# Fitting a nanobody to UPF0102 protein MMAR_1812

The nanobody covers a patch of MMAR_1812, a UPF0102 protein from Actinomycetes, where a helix, strands and neighbouring loops meet. This surface offers a tyrosine, several aliphatic side chains and some charged groups.

Target sequence: MKTLTRMQLGALGEQLAVEHLSGQGLQILTRNWRCRYGELDVIACEAATRTVVFVEVKTRTGDGYGGLAQAVTEGKVRRLRRLAGLWLAGQDRGWAAVRLDVIGVRIGRSANPEITHLMGVG

Starting nanobody: ELQLVESGGGLVQAGGSLTVSCAASGRTSSILAMGWSRQAPGKERELVAVIFDSGLYFYADTVKGRFTISRDNAKNTLYLQMNSLKPEDTAMYYCAATLRYDLGPSYWGQGTQVTVSG

Folding the sequences together gives this model.
Amino acid sequence: MKTLTRMQLGALGEQLAVEHLSGQGLQILTRNWRCRYGELDVIACEAATRTVVFVEVKTRTGDGYGGLAQAVTEGKVRRLRRLAGLWLAGQDRGWAAVRLDVIGVRIGRSANPEITHLMGVG
Amino acid sequence: ELQLVESGGGLVQAGGSLTVSCAASGRTSSILAMGWSRQAPGKERELVAVIFDSGLYFYADTVKGRFTISRDNAKNTLYLQMNSLKPEDTAMYYCAATLRYDLGPSYWGQGTQVTVSG
């Protein structure tokens, strides 16, 4: 079994999530956007509908889904929405819709990761 | 703590239906999410379906449209209704739950075997 550092594992999970989003036809606008109040993992858009999608990525190696469950609590979604608002305020472009997503990525022994994509959590 | 007990597994013919249940006891008011995972021989355990306290649902692509997850909060019981069963659905089905204030690993039941014959 390969041993990855926590940082390496997070980077792999984010890359796999981006590949998943791209495979669904979304365009990646920004990764790892930060401000003094927090950070957004991935910001993507669906050009045809003018929808911007803010994505939180949770990477794990175990079978549990506690990290995903924690990511979709009311408090966490409210914080994600606040950060999304801050990003939007800095943009000159308008959007017809906003969506918040959470993607779980399980890195197991198989080369194929398990993707759990929760669309529209807030 | 939290205890989970699965039941309802068995042998069913392809195309048939089966419902598995998971009874939860203990700290059930703290449950943030409950779900089903399955493990076939020689394979890693895979997530099948999850209900979150927020009302969100997740289904693996392999079961969408055929399986329905539901929860009866009054009985603290989670259900998985499985329709149009296929031999590749054969697996040990495990119930799991995550508590809101417990950052430890998920709680798991012992599993219930579902076998689909052609």

Numbering is sequential along each chain and follows no antibody scheme. At the start, binder A33, L47, V50 and A96 gather around target Y65. Binder L32 and F52 lie against the helix, F58 rests on a strand, and E44 forms a salt bridge with target R106.

All structures and outcomes here are computed rather than measured, with each effect based on how a predictive model rates the interface. Each mutant is built on and compared with the current lead, initially the starting nanobody. Replacements are always in the binder.

## 1. T98H

Problem: Should T98H, in CDR3, be avoided?

Solution: No, it boosts predicted binding. Histidine rests against target G66 as threonine does, while binder A33 loses its contact with target Y65. These contacts do not explain the gain, though a flat, polar ring may suit the exposed backbone around a glycine. T98H joins the current lead.

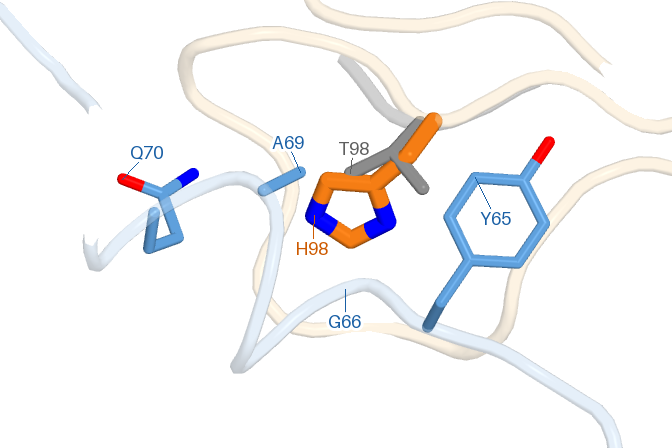
T98H is shown with the old side chain in gray, the new one in orange, and target Y65, G66, A69 and Q70 in blue. Each close-up shows one of several predicted models, with close polar atoms joined by dashes; some don't hold up in repeat predictions, and the text doesn't count them.

## 2. S29F and H98L

Problem: Is the mutant combining S29F in CDR1 and H98L in CDR3 likely to gain or lose affinity?

Solution: It is predicted to lose a great deal. In the current lead, binder S29 has no steady target contact and H98 touches target G66; the mutant cannot be placed with confidence. Either an exposed phenylalanine or the loss of the polar ring could be responsible. Neither replacement is kept.

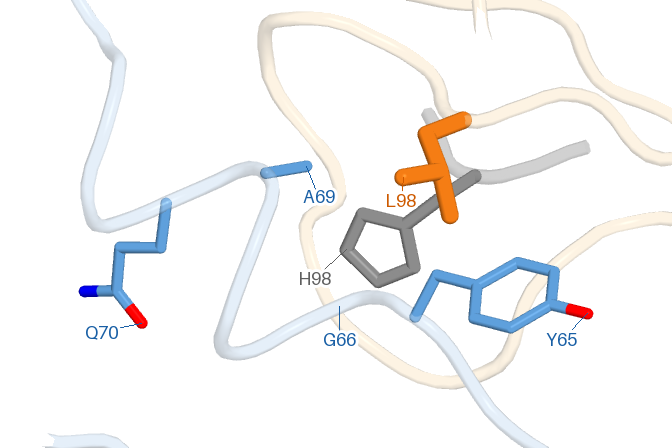
H98L is shown beside target Y65, G66, A69 and Q70.

## 3. G35R

Problem: Is G35R, in CDR1, likely to be harmful to binding?

Solution: Yes, it is predicted to be very harmful. The glycine backbone hydrogen-bonds to target Y65, and with arginine no reliable complex emerges. A long, charged side chain probably finds no room so near the tyrosine. G35 stays.

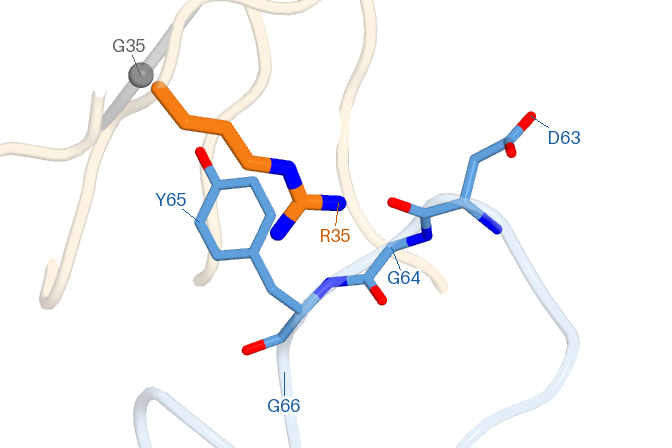
G35R is laid onto the current lead's pose, with target D63, G64, Y65 and G66.

## 4. S106Y

Problem: Should S106Y, in CDR3, be avoided?

Solution: Yes, predicted binding drops sharply. Serine only grazes target G64, Y65 and G66, yet the tyrosine mutant has no dependable placement. A light contact need not mean spare room, and the ring may crowd this stretch of the target. Serine is retained.

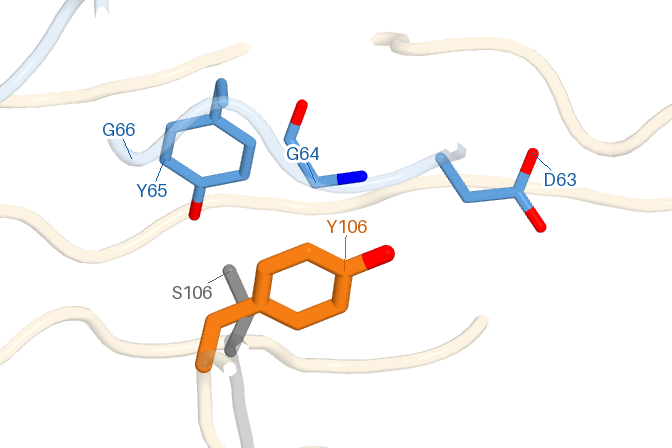
S106Y appears with target D63, G64, Y65 and G66.

## 5. H98W

Problem: Is the CDR3 mutant H98W likely to gain or lose affinity?

Solution: A large loss is predicted. Histidine sits against target G66, whereas tryptophan leaves the binding arrangement uncertain. Both are aromatic, so a ring alone seems insufficient; the larger indole may exceed a space that accepts threonine or histidine. H98 stays.

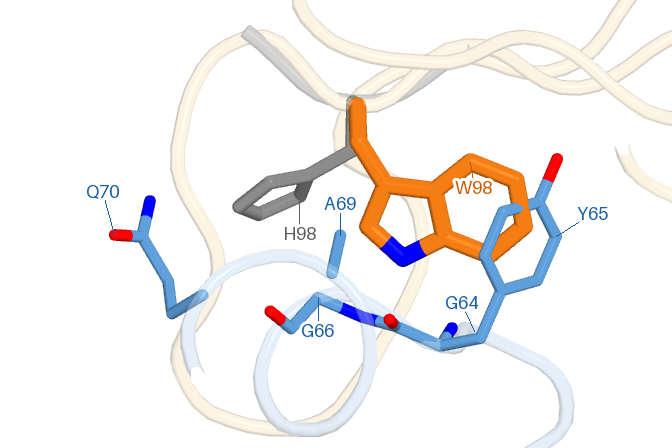
H98W is overlaid on the current lead's pose, near target G64, Y65, G66, A69 and Q70.

## 6. L56I

Problem: Is L56I, in CDR2, likely to harm binding?

Solution: Yes, it is predicted to be harmful. Both isomers contact target V72 and V121, and binder F52 even gains a contact with target L68, so the contacts do not account for the decline. Branching nearer the backbone may make the fit less comfortable. Leucine is kept.

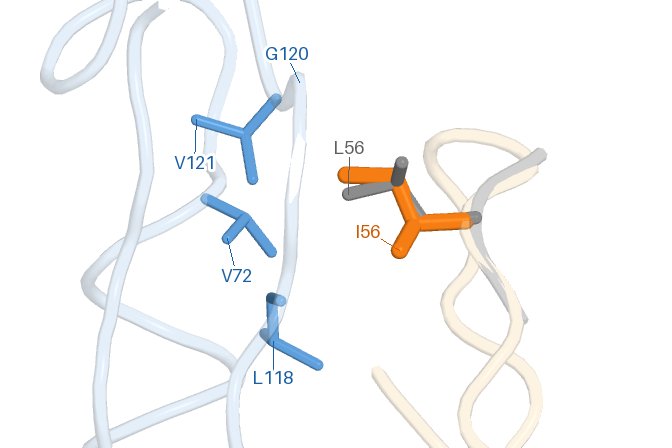
L56I is shown among target V72, L118, G120 and V121.

## 7. A96V

Problem: Should A96V, in CDR3, be avoided?

Solution: Not necessarily; it is predicted to be about neutral. Like alanine, valine touches target Y65 and hydrogen-bonds to it through the backbone. The added methyl groups appear to fit without contributing much. The current lead keeps A96.

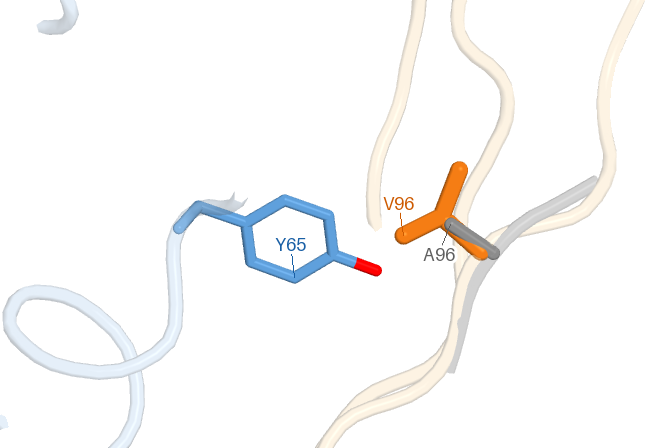
A96V is shown next to target Y65.

## 8. F52I

Problem: Is the CDR2 mutant F52I likely to gain or lose affinity?

Solution: It is expected to lose heavily. Phenylalanine spans target A69 and V72 on the helix and L118 on a strand, while isoleucine yields no trustworthy complex. Although still hydrophobic, it probably lacks the reach and flat face to bridge them. F52 stays.

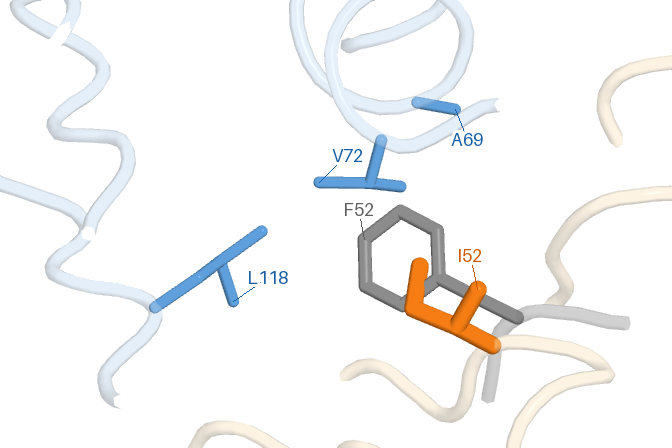
F52I appears with target A69, V72 and L118.

## 9. L56V

Problem: Is L56V, in CDR2, likely to be harmful to binding?

Solution: Yes, the predicted harm is large. Valine gives up leucine's contacts with target V72 and V121 and touches target L118 instead. It branches like isoleucine but is shorter, so lost reach may compound an awkward shape. The current lead is unchanged.

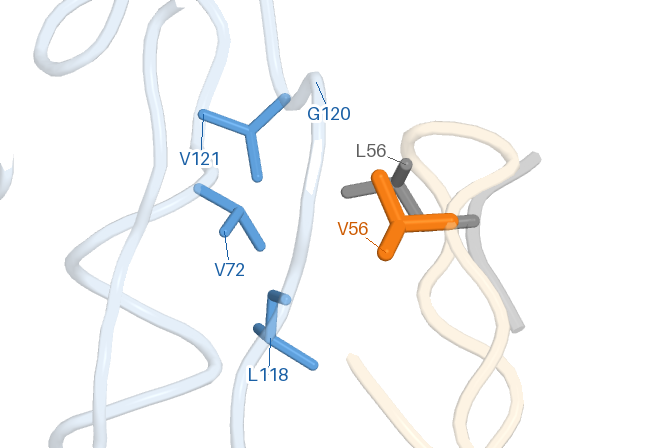
L56V is shown with target V72, L118, G120 and V121.

## 10. L32Y

Problem: Should L32Y, in CDR1, be avoided?

Solution: Yes, modelled binding falls steeply. Leucine nestles against target A69, Q70 and T73, but the tyrosine mutant cannot be positioned reliably. Its longer, rigid side chain may fit poorly at the end of the helix. L32 is retained.

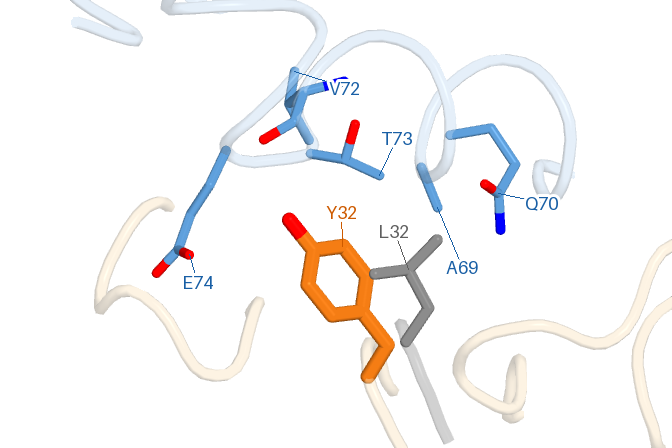
L32Y appears beside target A69, Q70, V72, T73 and E74.

## 11. L56G

Problem: Is the CDR2 mutant L56G likely to gain or lose affinity?

Solution: A severe loss is predicted. Glycine removes the side chain that meets target V72 and V121, and no convincing arrangement remains. Lost hydrophobic packing is a plausible cause, perhaps along with a floppier loop. L56 stays.

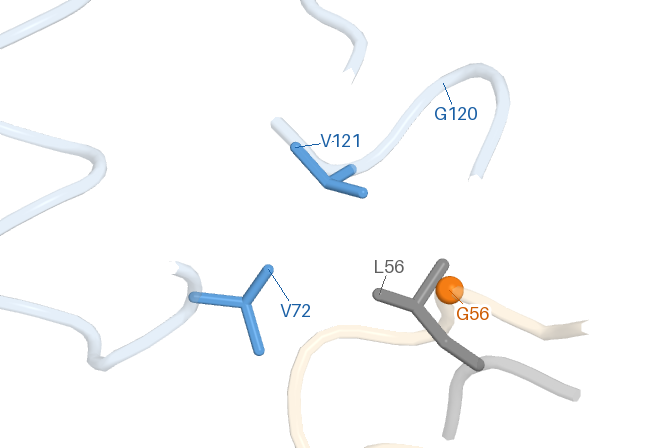
L56G is shown near target V72, G120 and V121.

## 12. A96W

Problem: Is A96W, in CDR3, likely to harm binding?

Solution: Yes, it is predicted to do serious harm. Alanine's packing and backbone hydrogen bond with target Y65 give way to an uncertain complex. Since valine is tolerated, the site seems to allow a little extra volume but not an indole. Alanine is kept.

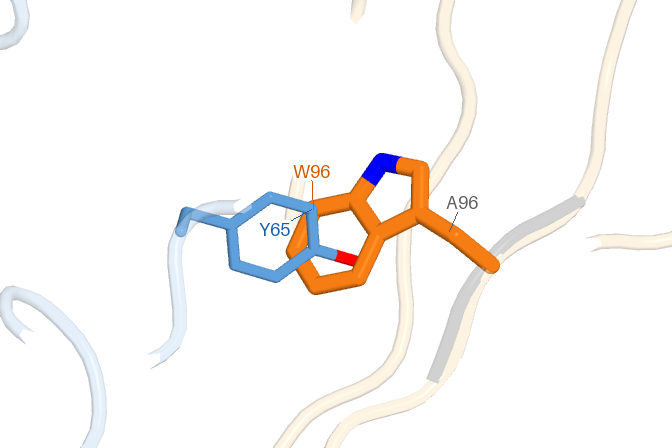
A96W is laid onto the current lead's pose beside target Y65.

## 13. L56V and H98I

Problem: Should the pairing of L56V in CDR2 with H98I in CDR3 be avoided?

Solution: Yes, predicted binding drops greatly. Binder L56 meets target V72 and V121, and binder H98 meets target G66; the mutant's contacts cannot be assigned with confidence. L56V is very damaging on its own, so this says little about H98I. Neither is carried forward.

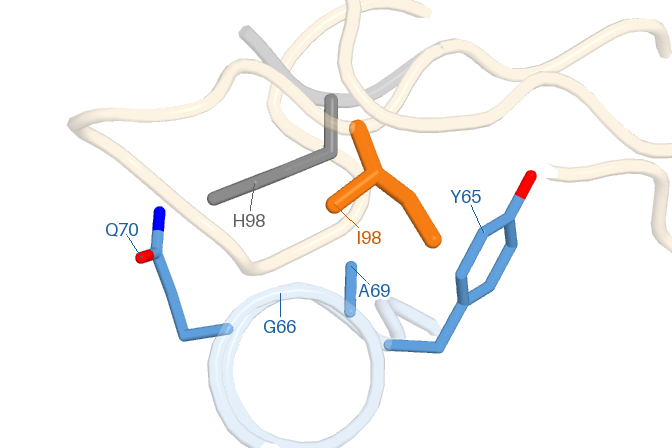
H98I is overlaid on the current lead's pose, with target Y65, G66, A69 and Q70.

## 14. F58M and H98Y

Problem: Is the mutant combining F58M in CDR2 and H98Y in CDR3 likely to gain or lose affinity?

Solution: It is predicted to lose substantially. Binder F58 covers target T116 and L118, and binder H98 lies on target G66, but the mutant has no credible placement. Methionine removes a flat packing surface and tyrosine may be too bulky, though their effects cannot be separated. The current lead stands.

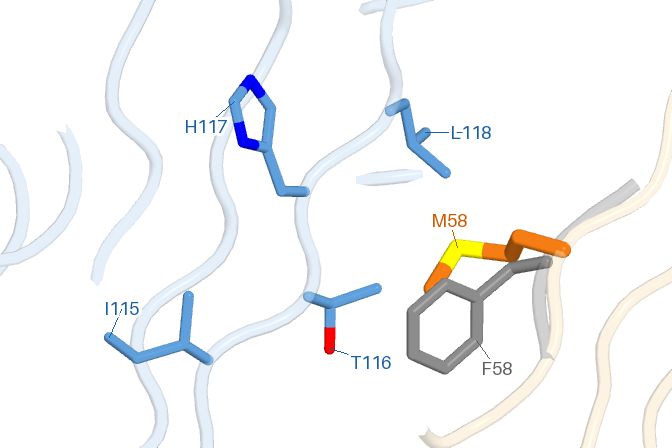
F58M is laid onto the current lead's pose, along target I115, T116, H117 and L118.

## 15. Y101G

Problem: Is Y101G, in CDR3, likely to be harmful to binding?

Solution: No, it is predicted to be beneficial. Tyrosine has no steady target contact, and glycine just brushes target Q70. Meanwhile, binder A96 stops packing against target Y65, and binder R100 loses its backbone hydrogen bond to target Q70. The contacts leave the gain unexplained; glycine may let CDR3 settle with less strain. Y101G joins T98H in the current lead.

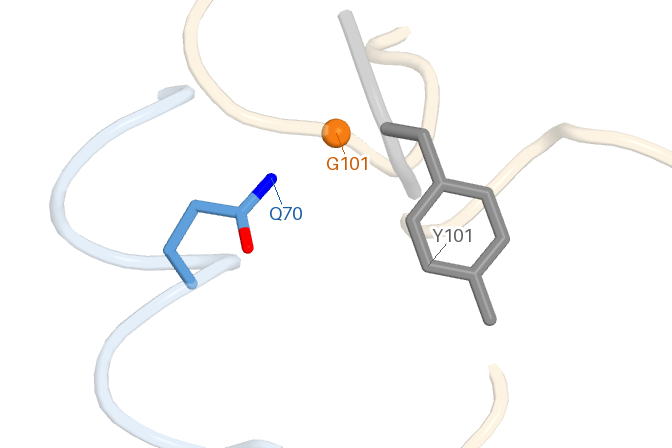
Y101G is shown with target Q70.

## 16. F58Y and R100M

Problem: Should the pairing of F58Y in CDR2 with R100M in CDR3 be avoided?

Solution: No, it improves predicted binding. Tyrosine preserves the ring's contacts with target T116 and L118, and methionine, like the arginine it replaces, only skims target Q70. The added hydroxyl or the removed charge might help, but the contacts show no cause and neither replacement is tested alone. Both are carried forward.

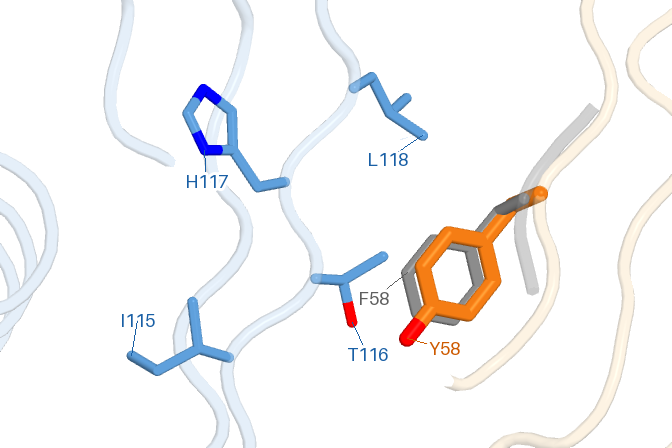
F58Y appears alongside target I115, T116, H117 and L118.

## What this target wants from a binder

The best design carries F58Y, T98H, R100M and Y101G, and its confidently predicted interface ranks far above that of the starting nanobody.

Final nanobody: ELQLVESGGGLVQAGGSLTVSCAASGRTSSILAMGWSRQAPGKERELVAVIFDSGLYYYADTVKGRFTISRDNAKNTLYLQMNSLKPEDTAMYYCAAHLMGDLGPSYWGQGTQVTVSG

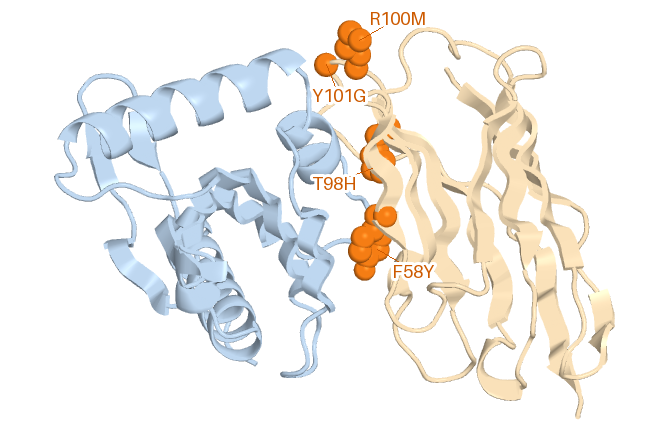
The whole final complex shows the target in pale blue, the binder in pale orange, and side chains that differ from the start as orange spheres.

The predictions favor closely fitted hydrophobic side chains over the helix and strand. Binder L32 meets target A69, Q70 and T73; binder F52 bridges target L68, A69, V72 and L118; and binder L56 reaches target V72 and V121. An aromatic ring at binder position 58 covers target T116 and L118.

Around target Y65, they favor small binder residues: glycine at 35, alanine or valine at 96, and serine at 106. Histidine is preferred at 98, where in the final model it lies along target G64 to G66 and hydrogen-bonds to the backbone of Y65 and G66. Further along CDR3, glycine is favored over tyrosine at 101.

Other contacts are present but untested. Binder L47 and V50 touch target Y65, binder E44 pairs with target R106, and binder R45 and W108 meet target D63, the arginine through a salt bridge.

The predictions argue against bulky replacements at binder positions 32, 35, 96, 98 and 106, against trading the ring at 52 for isoleucine, and against shortening or rebranching the leucine at 56. On this surface, hydrophobic side chains appear to help only when their size and shape also fit.